The site on the glycine cleavage system H protein of Aromatoleum aromaticum poses a mixed chemical problem: acidic side chains, hydrophobic patches and exposed backbone lie close together, and a binder must cover the oily parts without stranding the polar ones. Here the binder is a nanobody.

Target sequence: MSNVPAELKYTKSHEWIRVEADGSLTIGVTDHAQEALGDVVFLELPEAGRQLAAGEACAVIESVKAASDIYAPVDGEVIASNQDAVDAPESVNADAYAAWLFKLKPANAGDVAALLDAQGYQAEIANA

Starting nanobody: DVQLVESGGGLVQPGGSLRLSCAASGFTFSDYIMGWFRQAPGKEREFIGTITARVARPWYAVSEKGRFTISRDNSKNTLYLQMNSLRPEDTAVYYCARRPPGIVAEDYDYWGQGTLVTVSS

In silico complex, binder last:
């Protein structure tokens, strides 16, 4: 049974989002996603300064059995990417919620309100 | 309307090469993972590989051994399959397909009509 922390926001494409105290967003892939992917072997993350549109494919995660895109949850600017995760992609399997991938400064702070809460994401993955 | 149209198939001798194209329209091609499949006569459809959207990172089924290369040109809304060192067992109808967004999605929601590749002397 996949872990879905109550304090995070989620997308239907299986990203988790933590809203930081300063309003920036930290993004990774859910525990459900890493289970479905299997052993993660490669990450490519967006560079700081890149402008993203909501729903834009902005990063790649590859496992032993699949390669997939990671999507921007809201409009915003990339402010950091986690090089430690790129250097050790298996960290995503070890703890998906500790293995953050990139951070955004959202263009509109209110956009996060449209993201799924944990209950909504639980419903999404239960219906899949 | 989402449309995928394969082209580039034909008759080729063993050891030869072909480049297949898949022209896409009716959607934002650069946001979708695309896949290539084939179906030989009397056999089930076989997965060849995928390519991710904007980064364009290919992933190949175990059996490919480096003879096929998947690429894309997002400015032309076109997916490619370069096939080298062709063998008679590569004879099949080749299909491109679109994968819906999502890390765990494994279904393809739109398919082309296919292009026939025949490898024979």
């Amino acid at each position: 049974m996949s872990n879905v922390p109550a304090e995070l926001k989620y997308t239907k494409s299986h990203e988790w989002i933590r809203v930081e105290a300063d309003g920036s967003l930290t993004i990774g892939v859910t525990d459900h996603a890493q289970e479905a992917l299997g052993d993660v072997v490669f990450l490519e993350l967006p560079e700081a300064g890149r402008q993203l549109a909501a729903g834009e494919a902005c990063a790649v995660i590859e496992s032993v059995k699949a390669a997939s895109d990671i999507y921007a949850p809201v409009d915003g600017e990339v402010i950091a990417s986690n090089q430690d995760a790129v250097d050790a992609p298996e960290s995503v399997n070890a703890d998906a919620y500790a293995a953050w991938l990139f951070k955004l400064k959202p263009a509109n702070a209110g956009d996060v309100a449209a993201l799924l809460d944990a209950q909504g994401y639980q419903a999404e993955i239960a219906n899949a | 309307d989402v449309q995928l149209v394969e082209s580039g198939g034909g008759l080729v001798q063993p050891g030869g090469s072909l480049r297949l194209s898949c022209a896409a329209s009716g959607f934002t091609f650069s946001d979708y993972i695309m896949g290539w499949f084939r179906q030989a006569p009397g056999k089930e459809r076989e997965f060849i590989g995928t390519i991710t959207a904007r980064v364009a990172r290919p992933w190949y089924a175990v059996s490919e051994k480096g003879r096929f290369t998947i690429s894309r040109d997002n400015s032309k809304n076109t997916l490619y399959l370069q096939m080298n060192s062709l063998r008679p067992e590569d004879t099949a109808v080749y299909y491109c397909a679109r994968r819906p967004p999502g890390i765990v999605a494994e279904d393809y929601d739109y398919w082309g009509q296919g292009t026939l590749v025949t490898v024979s002397s």

All structures and outcomes come from comparing computed models, and none is measured. Numbering runs sequentially along each chain, without an antibody scheme. Mutations are always in the nanobody, and each design is compared with its parent, the best design so far.

Q: Explain what Arg57→Lys with Arg99→Lys does to predicted binding.

A: The pair greatly impairs it. In the parent, Arg57 of CDR2 lies against target Phe42 and Val60 and forms a salt bridge with target Glu62, while Arg99 of CDR3 hydrogen-bonds to target Ser68. Lysine keeps the charge, so arginine's reach or broad bonding group may matter at one or both positions. The variant cannot be placed reliably, leaving its contacts unknown.

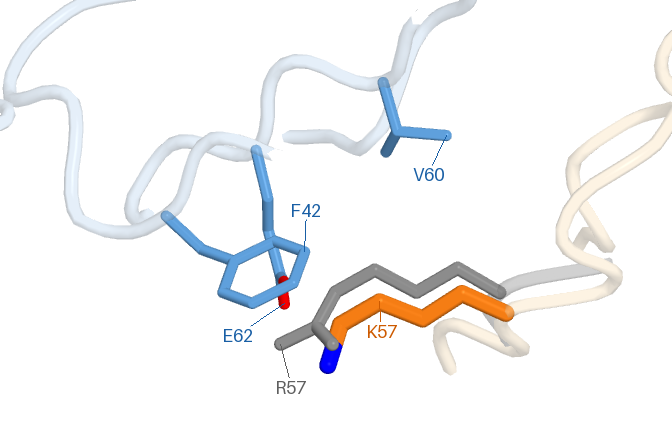
Arg57→Lys beside target Phe42, Val60 and Glu62, with the old side chain gray, the new one orange and target residues blue. Here and below, any dashes link polar atoms that lie close in one sampled model; the discussion ignores those that don't recur across predictions.

Q: Comment on whether Ala53→Tyr favours or disfavours binding.

A: It is predicted to disfavour binding strongly. The backbone of Ala53, in CDR2, hydrogen-bonds to target Asp69. No dependable pose emerges for the variant, but such a close approach plausibly leaves little room for a ring.

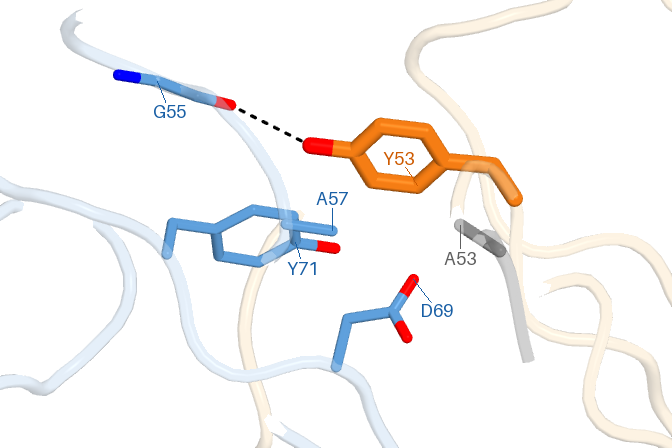
Ala53→Tyr near target Gly55, Ala57, Asp69 and Tyr71.

Q: Does the variant with Arg54→Lys and Arg57→Tyr enhance binding?

A: No, it reduces predicted binding. The parent's Arg54, in CDR2, rests against target Glu56 and Ala57. Tyrosine at 57 cannot reproduce the salt bridge to target Glu62, a possible cause, though the pose is uncertain and either mutation could contribute.

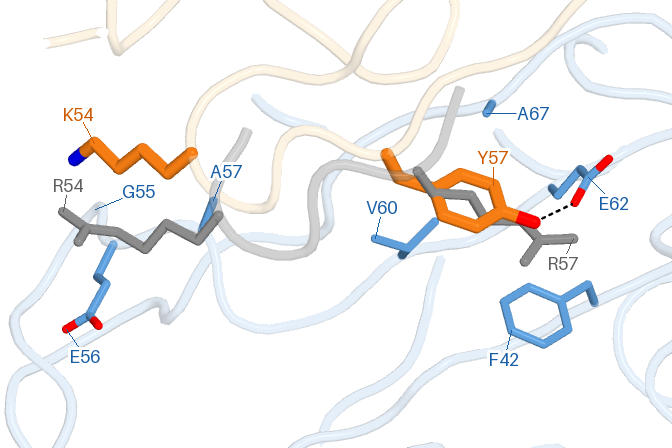
Arg57→Tyr and Arg54→Lys with target Phe42, Glu56, Ala57, Val60 and Glu62.

Q: Could Ala53→Lys give the nanobody a tighter hold?

A: No, the predicted hold is much looser. A positive charge might seem suited to target Asp69, yet lysine, like tyrosine, yields no trustworthy pose. Two such different side chains faring alike suggests that size is the obstacle.

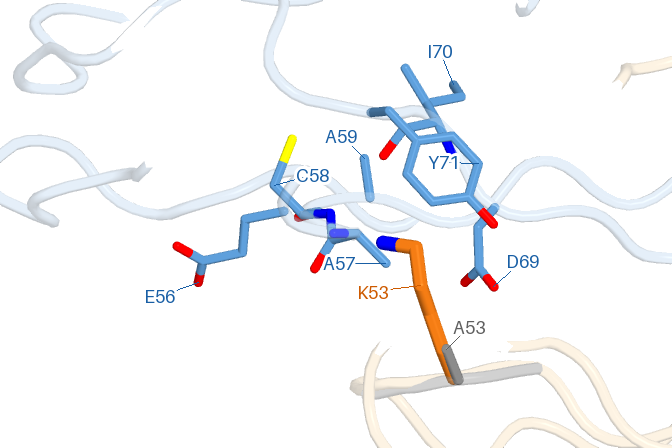
Ala53→Lys laid onto the parent's pose, near target Glu56, Asp69 and Tyr71.

Q: Categorise Asp31→Phe with Thr52→Ile: affinity-enhancing, affinity-reducing or affinity-neutral.

A: Strongly affinity-reducing, by prediction. Asp31 of CDR1 bonds through its backbone to target Tyr71, and Thr52 of CDR2 nestles against target Val60, Ala67 and Ser68. Both replacements add hydrophobic bulk that may not fit, but the variant's placement is too uncertain to tell.

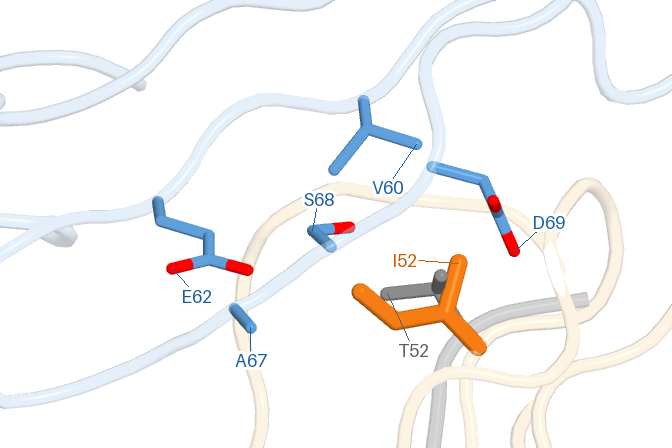
Thr52→Ile among target Val60, Ala67, Ser68 and Asp69.

Q: Relative to the parent, would Asp31→Asn with Val55→Ile be expected to raise or lower binding?

A: Raise it, most likely, and this design becomes the parent. Asn31 keeps the backbone bond to target Tyr71 and adds hydrogen bonds to the target backbone at Gly55 and Ala57. An amide can donate such bonds, whereas a carboxylate cannot. In CDR2, Val55 meets only target Val60, while the longer Ile55 also reaches target Glu44 and Ala59. Either change, or both, could explain the gain.

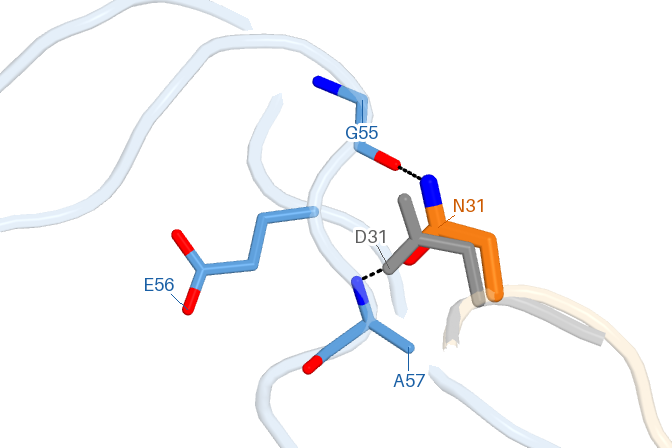
Asp31→Asn beside target Gly55, Glu56 and Ala57.

Q: Explain what Ala53→Arg with Gly102→Tyr does to predicted binding.

A: The pair severely impairs it. Large side chains replace Ala53, next to target Asp69, and Gly102 of CDR3, which only grazes target Ser68. Without a reliable pose, crowding is an inference, though it fits the other substitutions at 53.

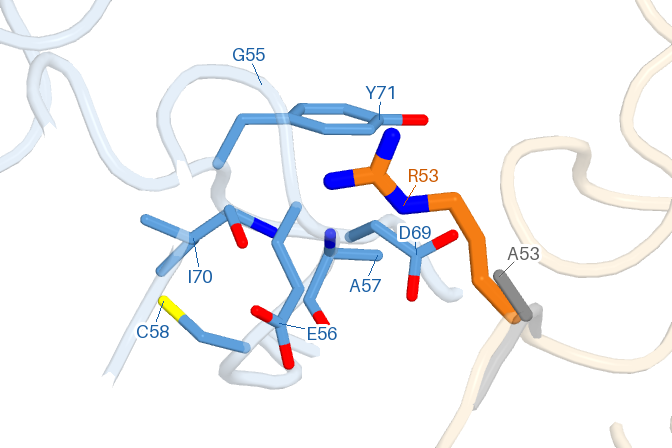
Ala53→Arg laid onto the parent's pose, near target Glu56, Asp69 and Tyr71.

Q: Comment on whether Ile55→Tyr with Ile103→Tyr favours or disfavours binding.

A: The pair disfavours predicted binding. Tyr55 retains isoleucine's contacts and adds hydrogen bonds to the target backbone at Leu45 and Cys58, while neighbouring Arg54 shifts from target Glu56 to Arg50. In CDR3, Ile103 touches target His14, Ala33 and Leu37 and bonds through its backbone to target Ser68; Tyr103 keeps only the His14 contact. That loss may outweigh the added bonds.

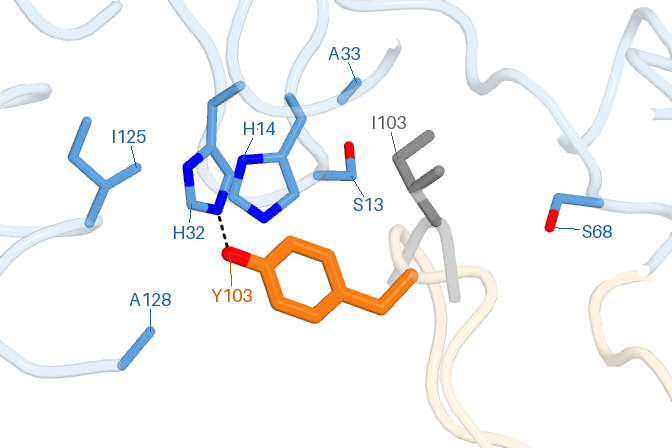
Ile103→Tyr with target Ser13, His14, Ala33 and Ser68.

Q: Does the Arg57→Asp variant enhance binding?

A: No, it reduces modelled binding. The contacts with target Phe42 and Val60 disappear, and the salt bridge gives way to a negative charge close to target Glu62. Lost packing and repulsion probably both contribute.

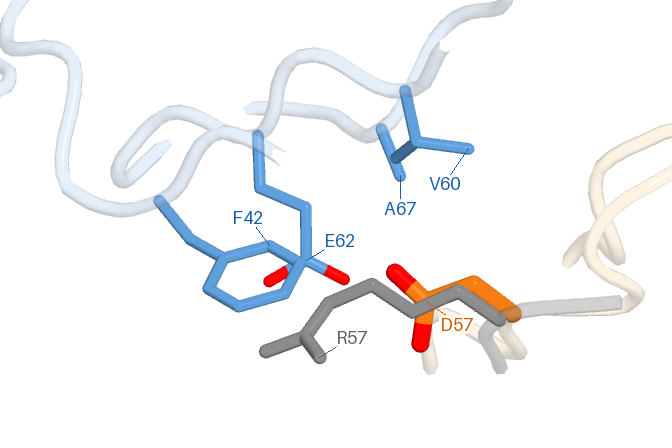
Arg57→Asp facing target Phe42, Val60, Glu62 and Ala67.

Q: Could Pro101→Arg give a tighter hold on the target?

A: No, the predicted hold stays similar, and the parent is kept. Pro101 of CDR3 has no consistent partner, whereas arginine lies against target Gly55 and Tyr71 and hydrogen-bonds to that glycine's backbone. The nanobody's Asn31 loses its own bond to the same glycine, so the exchange may cancel out.

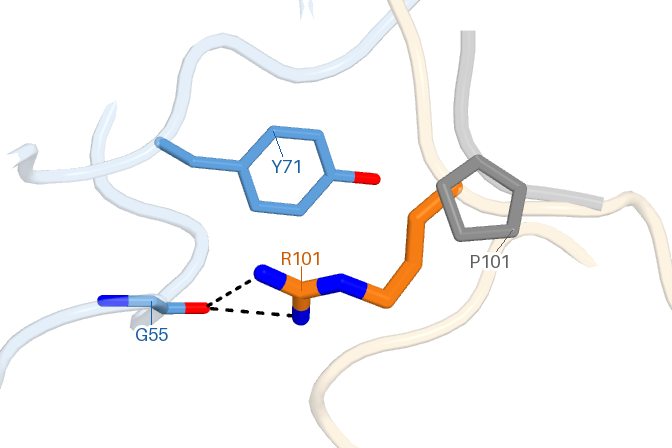
Pro101→Arg beside target Gly55 and Tyr71.

Q: Categorise Ile33→Val with Pro101→Arg: affinity-enhancing, affinity-reducing or affinity-neutral.

A: Affinity-enhancing in the model, and both mutations carry forward. Arg101 again meets target Gly55 and Tyr71. In CDR1, Ile33 presses against target Ser68 and Asp69, while Val33 merely brushes target Ala67 and Asp69. Since Pro101→Arg alone is neutral, valine appears to make the difference, by itself or together with arginine. Its lighter contacts do not explain why.

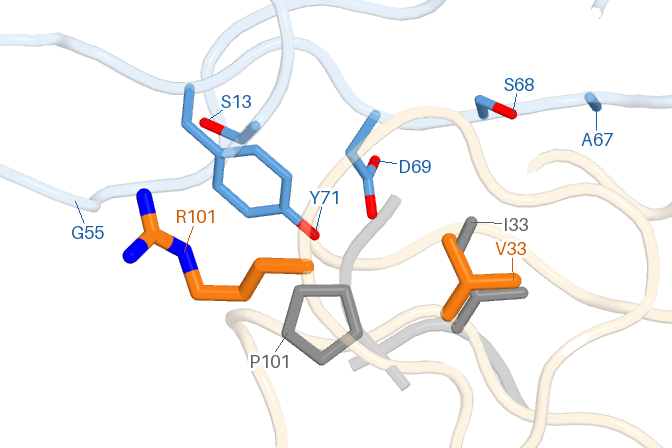
Ile33→Val and Pro101→Arg with target Gly55, Ala67, Ser68, Asp69 and Tyr71.

Q: Relative to the parent, would Thr52→Gln with Ile103→Val be expected to raise or lower binding?

A: Lower it, most likely by a wide margin. Gln52 keeps threonine's contacts and adds hydrogen bonds to target Asp69 and the Ser68 backbone. Val103 still meets target Val29, Ala33 and Leu37, reaches target Ile70, and makes backbone bonds to target Ser13 and Ser68. Ile55 loses touch with target Ala59, but the contacts do not account for so large a drop.

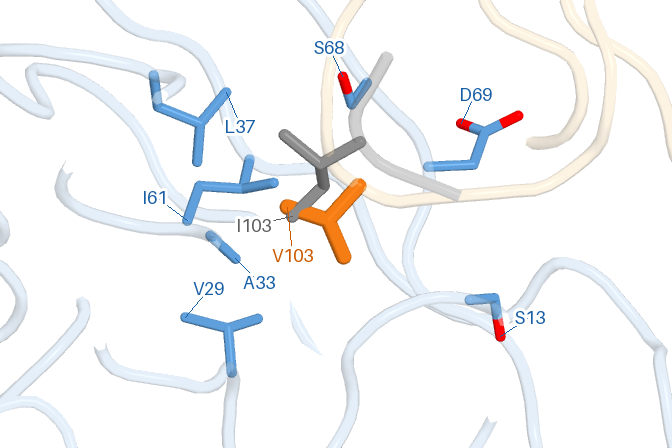
Ile103→Val among target Ser13, Val29, Ala33, Leu37 and Ser68.

Q: Explain what Ile55→Val with Val104→Ile does to predicted binding.

A: The pair leaves it about unchanged, and neither mutation is kept. Val55 gives up target Ala59. In CDR3, Val104 has no stable contact in this parent, whereas Ile104 reaches target His14, His32, Ala33 and Ala36, and adjacent Ile103 gains contacts too. Gains in one loop may offset the loss in the other.

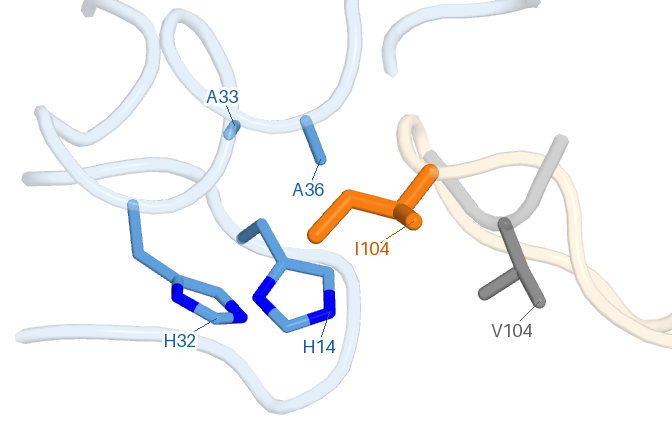
Val104→Ile beside target His14, His32, Ala33 and Ala36.

Q: Comment on whether Asn31→Asp with Arg57→Phe favours or disfavours binding.

A: The pair strongly disfavours computed binding. Asp31 keeps the backbone bond to target Tyr71 but loses the bond to target Ala57. Phe57 covers target Phe42, Val60, Glu62 and Ala67, yet cannot form a salt bridge. Packing seems a poor substitute for these polar links, although the two losses cannot be separated.

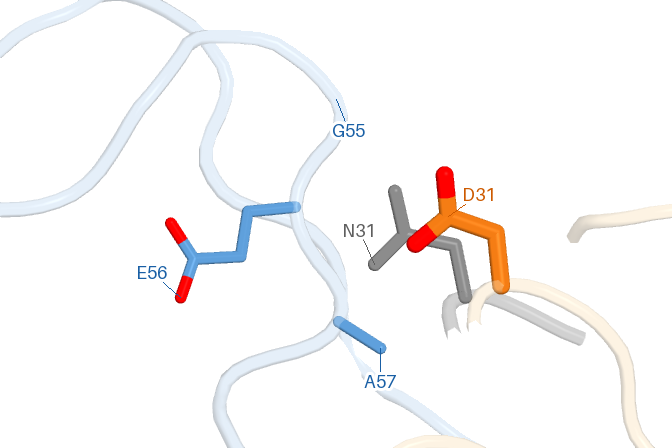
Asn31→Asp beside target Gly55, Glu56 and Ala57.

Q: Does the Trp59→Gly variant enhance binding?

A: No, it sharply reduces predicted binding. Trp59 of CDR2 spreads across target Glu62, Lys65, Ala66 and Ala67, while glycine makes no lasting contact. Losing that broad ring surface is the likely cause, perhaps compounded by a more flexible backbone.

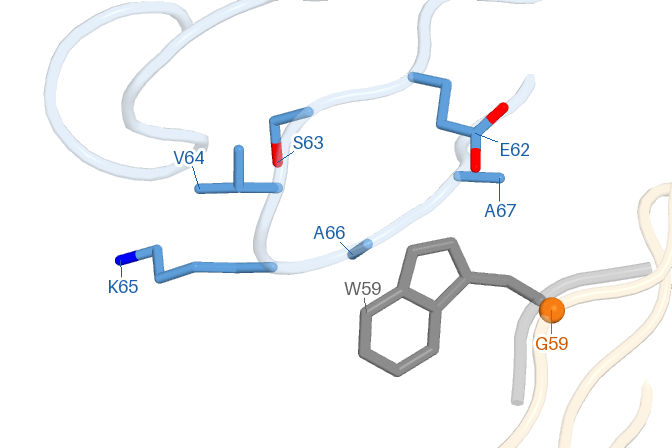
Trp59→Gly over the target stretch from Glu62 to Ala67.

Q: Could Arg101→Lys give the nanobody a tighter hold?

A: Yes, a tighter hold is predicted, and this design becomes the parent. Arg101 lies against target Gly55 and Tyr71; Lys101 keeps the tyrosine contact and hydrogen-bonds to the glycine's backbone. Elsewhere, Arg54 moves its salt bridge from target Glu56 to Glu44 and meets target Cys58, while Ile55 leaves target Ala59. Arginine makes a similar bond in an earlier design without benefit, so lysine's slimmer fit or the wider rearrangement may matter.

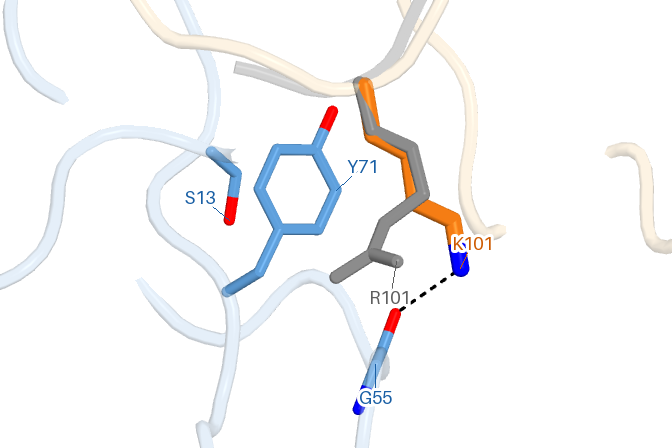
Arg101→Lys near target Ser13, Gly55 and Tyr71.

Q: Categorise Thr50→Val with Ile103→Tyr: affinity-enhancing, affinity-reducing or affinity-neutral.

A: Strongly affinity-reducing, as modelled. Either residue at CDR2 position 50 only skims target Ala67. Tyr103 abandons isoleucine's contacts with target Ala33 and Leu37 and just grazes target Ser68, while Arg54 loses its salt bridge to target Glu44. Both designs containing Tyr103 lose this helical patch, suggesting that the ring fits poorly, though neither isolates it.

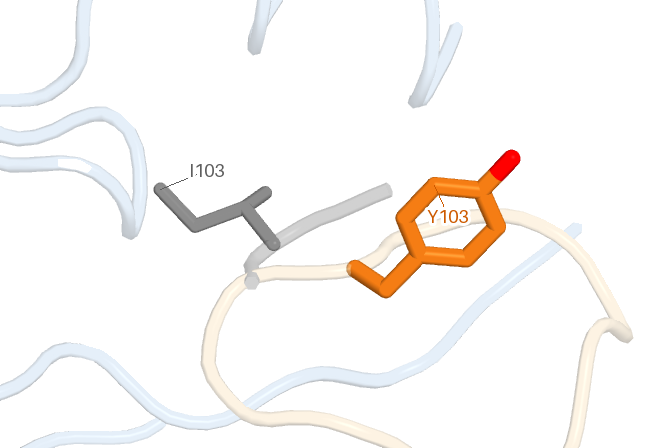
Ile103→Tyr with the parent laid onto the variant's pose and no target residue near enough to draw.

Q: Relative to the parent, would Gly102→Tyr with Val104→Arg be expected to raise or lower binding?

A: Lower it, most likely by a great deal. Tyr102, like glycine, makes only glancing contact around target Ser13 and His14. Val104 sits against target Ala33 and Ala36 in this parent, whereas Arg104 scarcely reaches target His32 and Ala128. Arg54 again loses its bridge to target Glu44. A long, charged side chain probably suits the alanine patch poorly, and replacing glycine may also distort the loop.

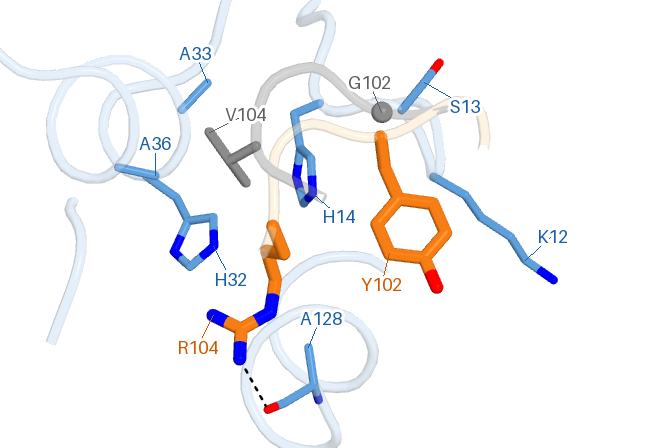
Val104→Arg and Gly102→Tyr with target Ser13, His14, His32, Ala33, Ala36 and Ala128.

The best design overall carries Asp31→Asn, Ile33→Val, Val55→Ile and Pro101→Lys. It is predicted to bind far better than the starting nanobody, and its interface is modelled with confidence.

Its sequence: DVQLVESGGGLVQPGGSLRLSCAASGFTFSNYVMGWFRQAPGKEREFIGTITARIARPWYAVSEKGRFTISRDNSKNTLYLQMNSLRPEDTAVYYCARRPKGIVAEDYDYWGQGTLVTVSS

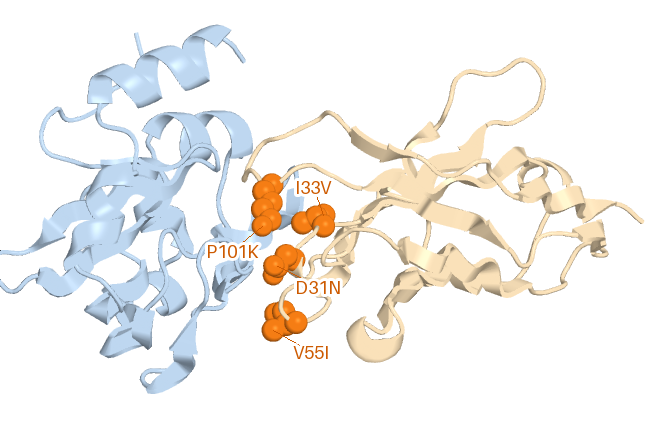
The whole final complex, with the target pale blue, the nanobody pale orange and side chains that differ from the start as orange spheres.

The predictions favour a binder whose CDR2 fits closely against the target's strands: compact Thr52 and Ala53 near target Ser68 and Asp69, aliphatic Ile55 on target Val60, and the broad ring of Trp59 across target Lys65 to Ala67. Positive charges meet the acids, with Arg57 paired to target Glu62 and Arg54 to target Glu44.

Around that core, they favour hydrogen-bond donors, Asn31 and Lys101, for the exposed target backbone at Ala57 and Gly55, along with a modest Val33 and with Arg99 retained beside target Ser68. Branched hydrophobic side chains at 103 and 104 suit the target helix bearing Ala33, Ala36 and Leu37.

They argue most directly against bulk at nanobody position 53, an acid at 57 and removal of the ring at 59. Paired mutations also caution against other replacements for Arg57, larger residues at 52, tyrosine at 102 or 103, and arginine at 104. Extra contacts alone do not guarantee better predicted binding.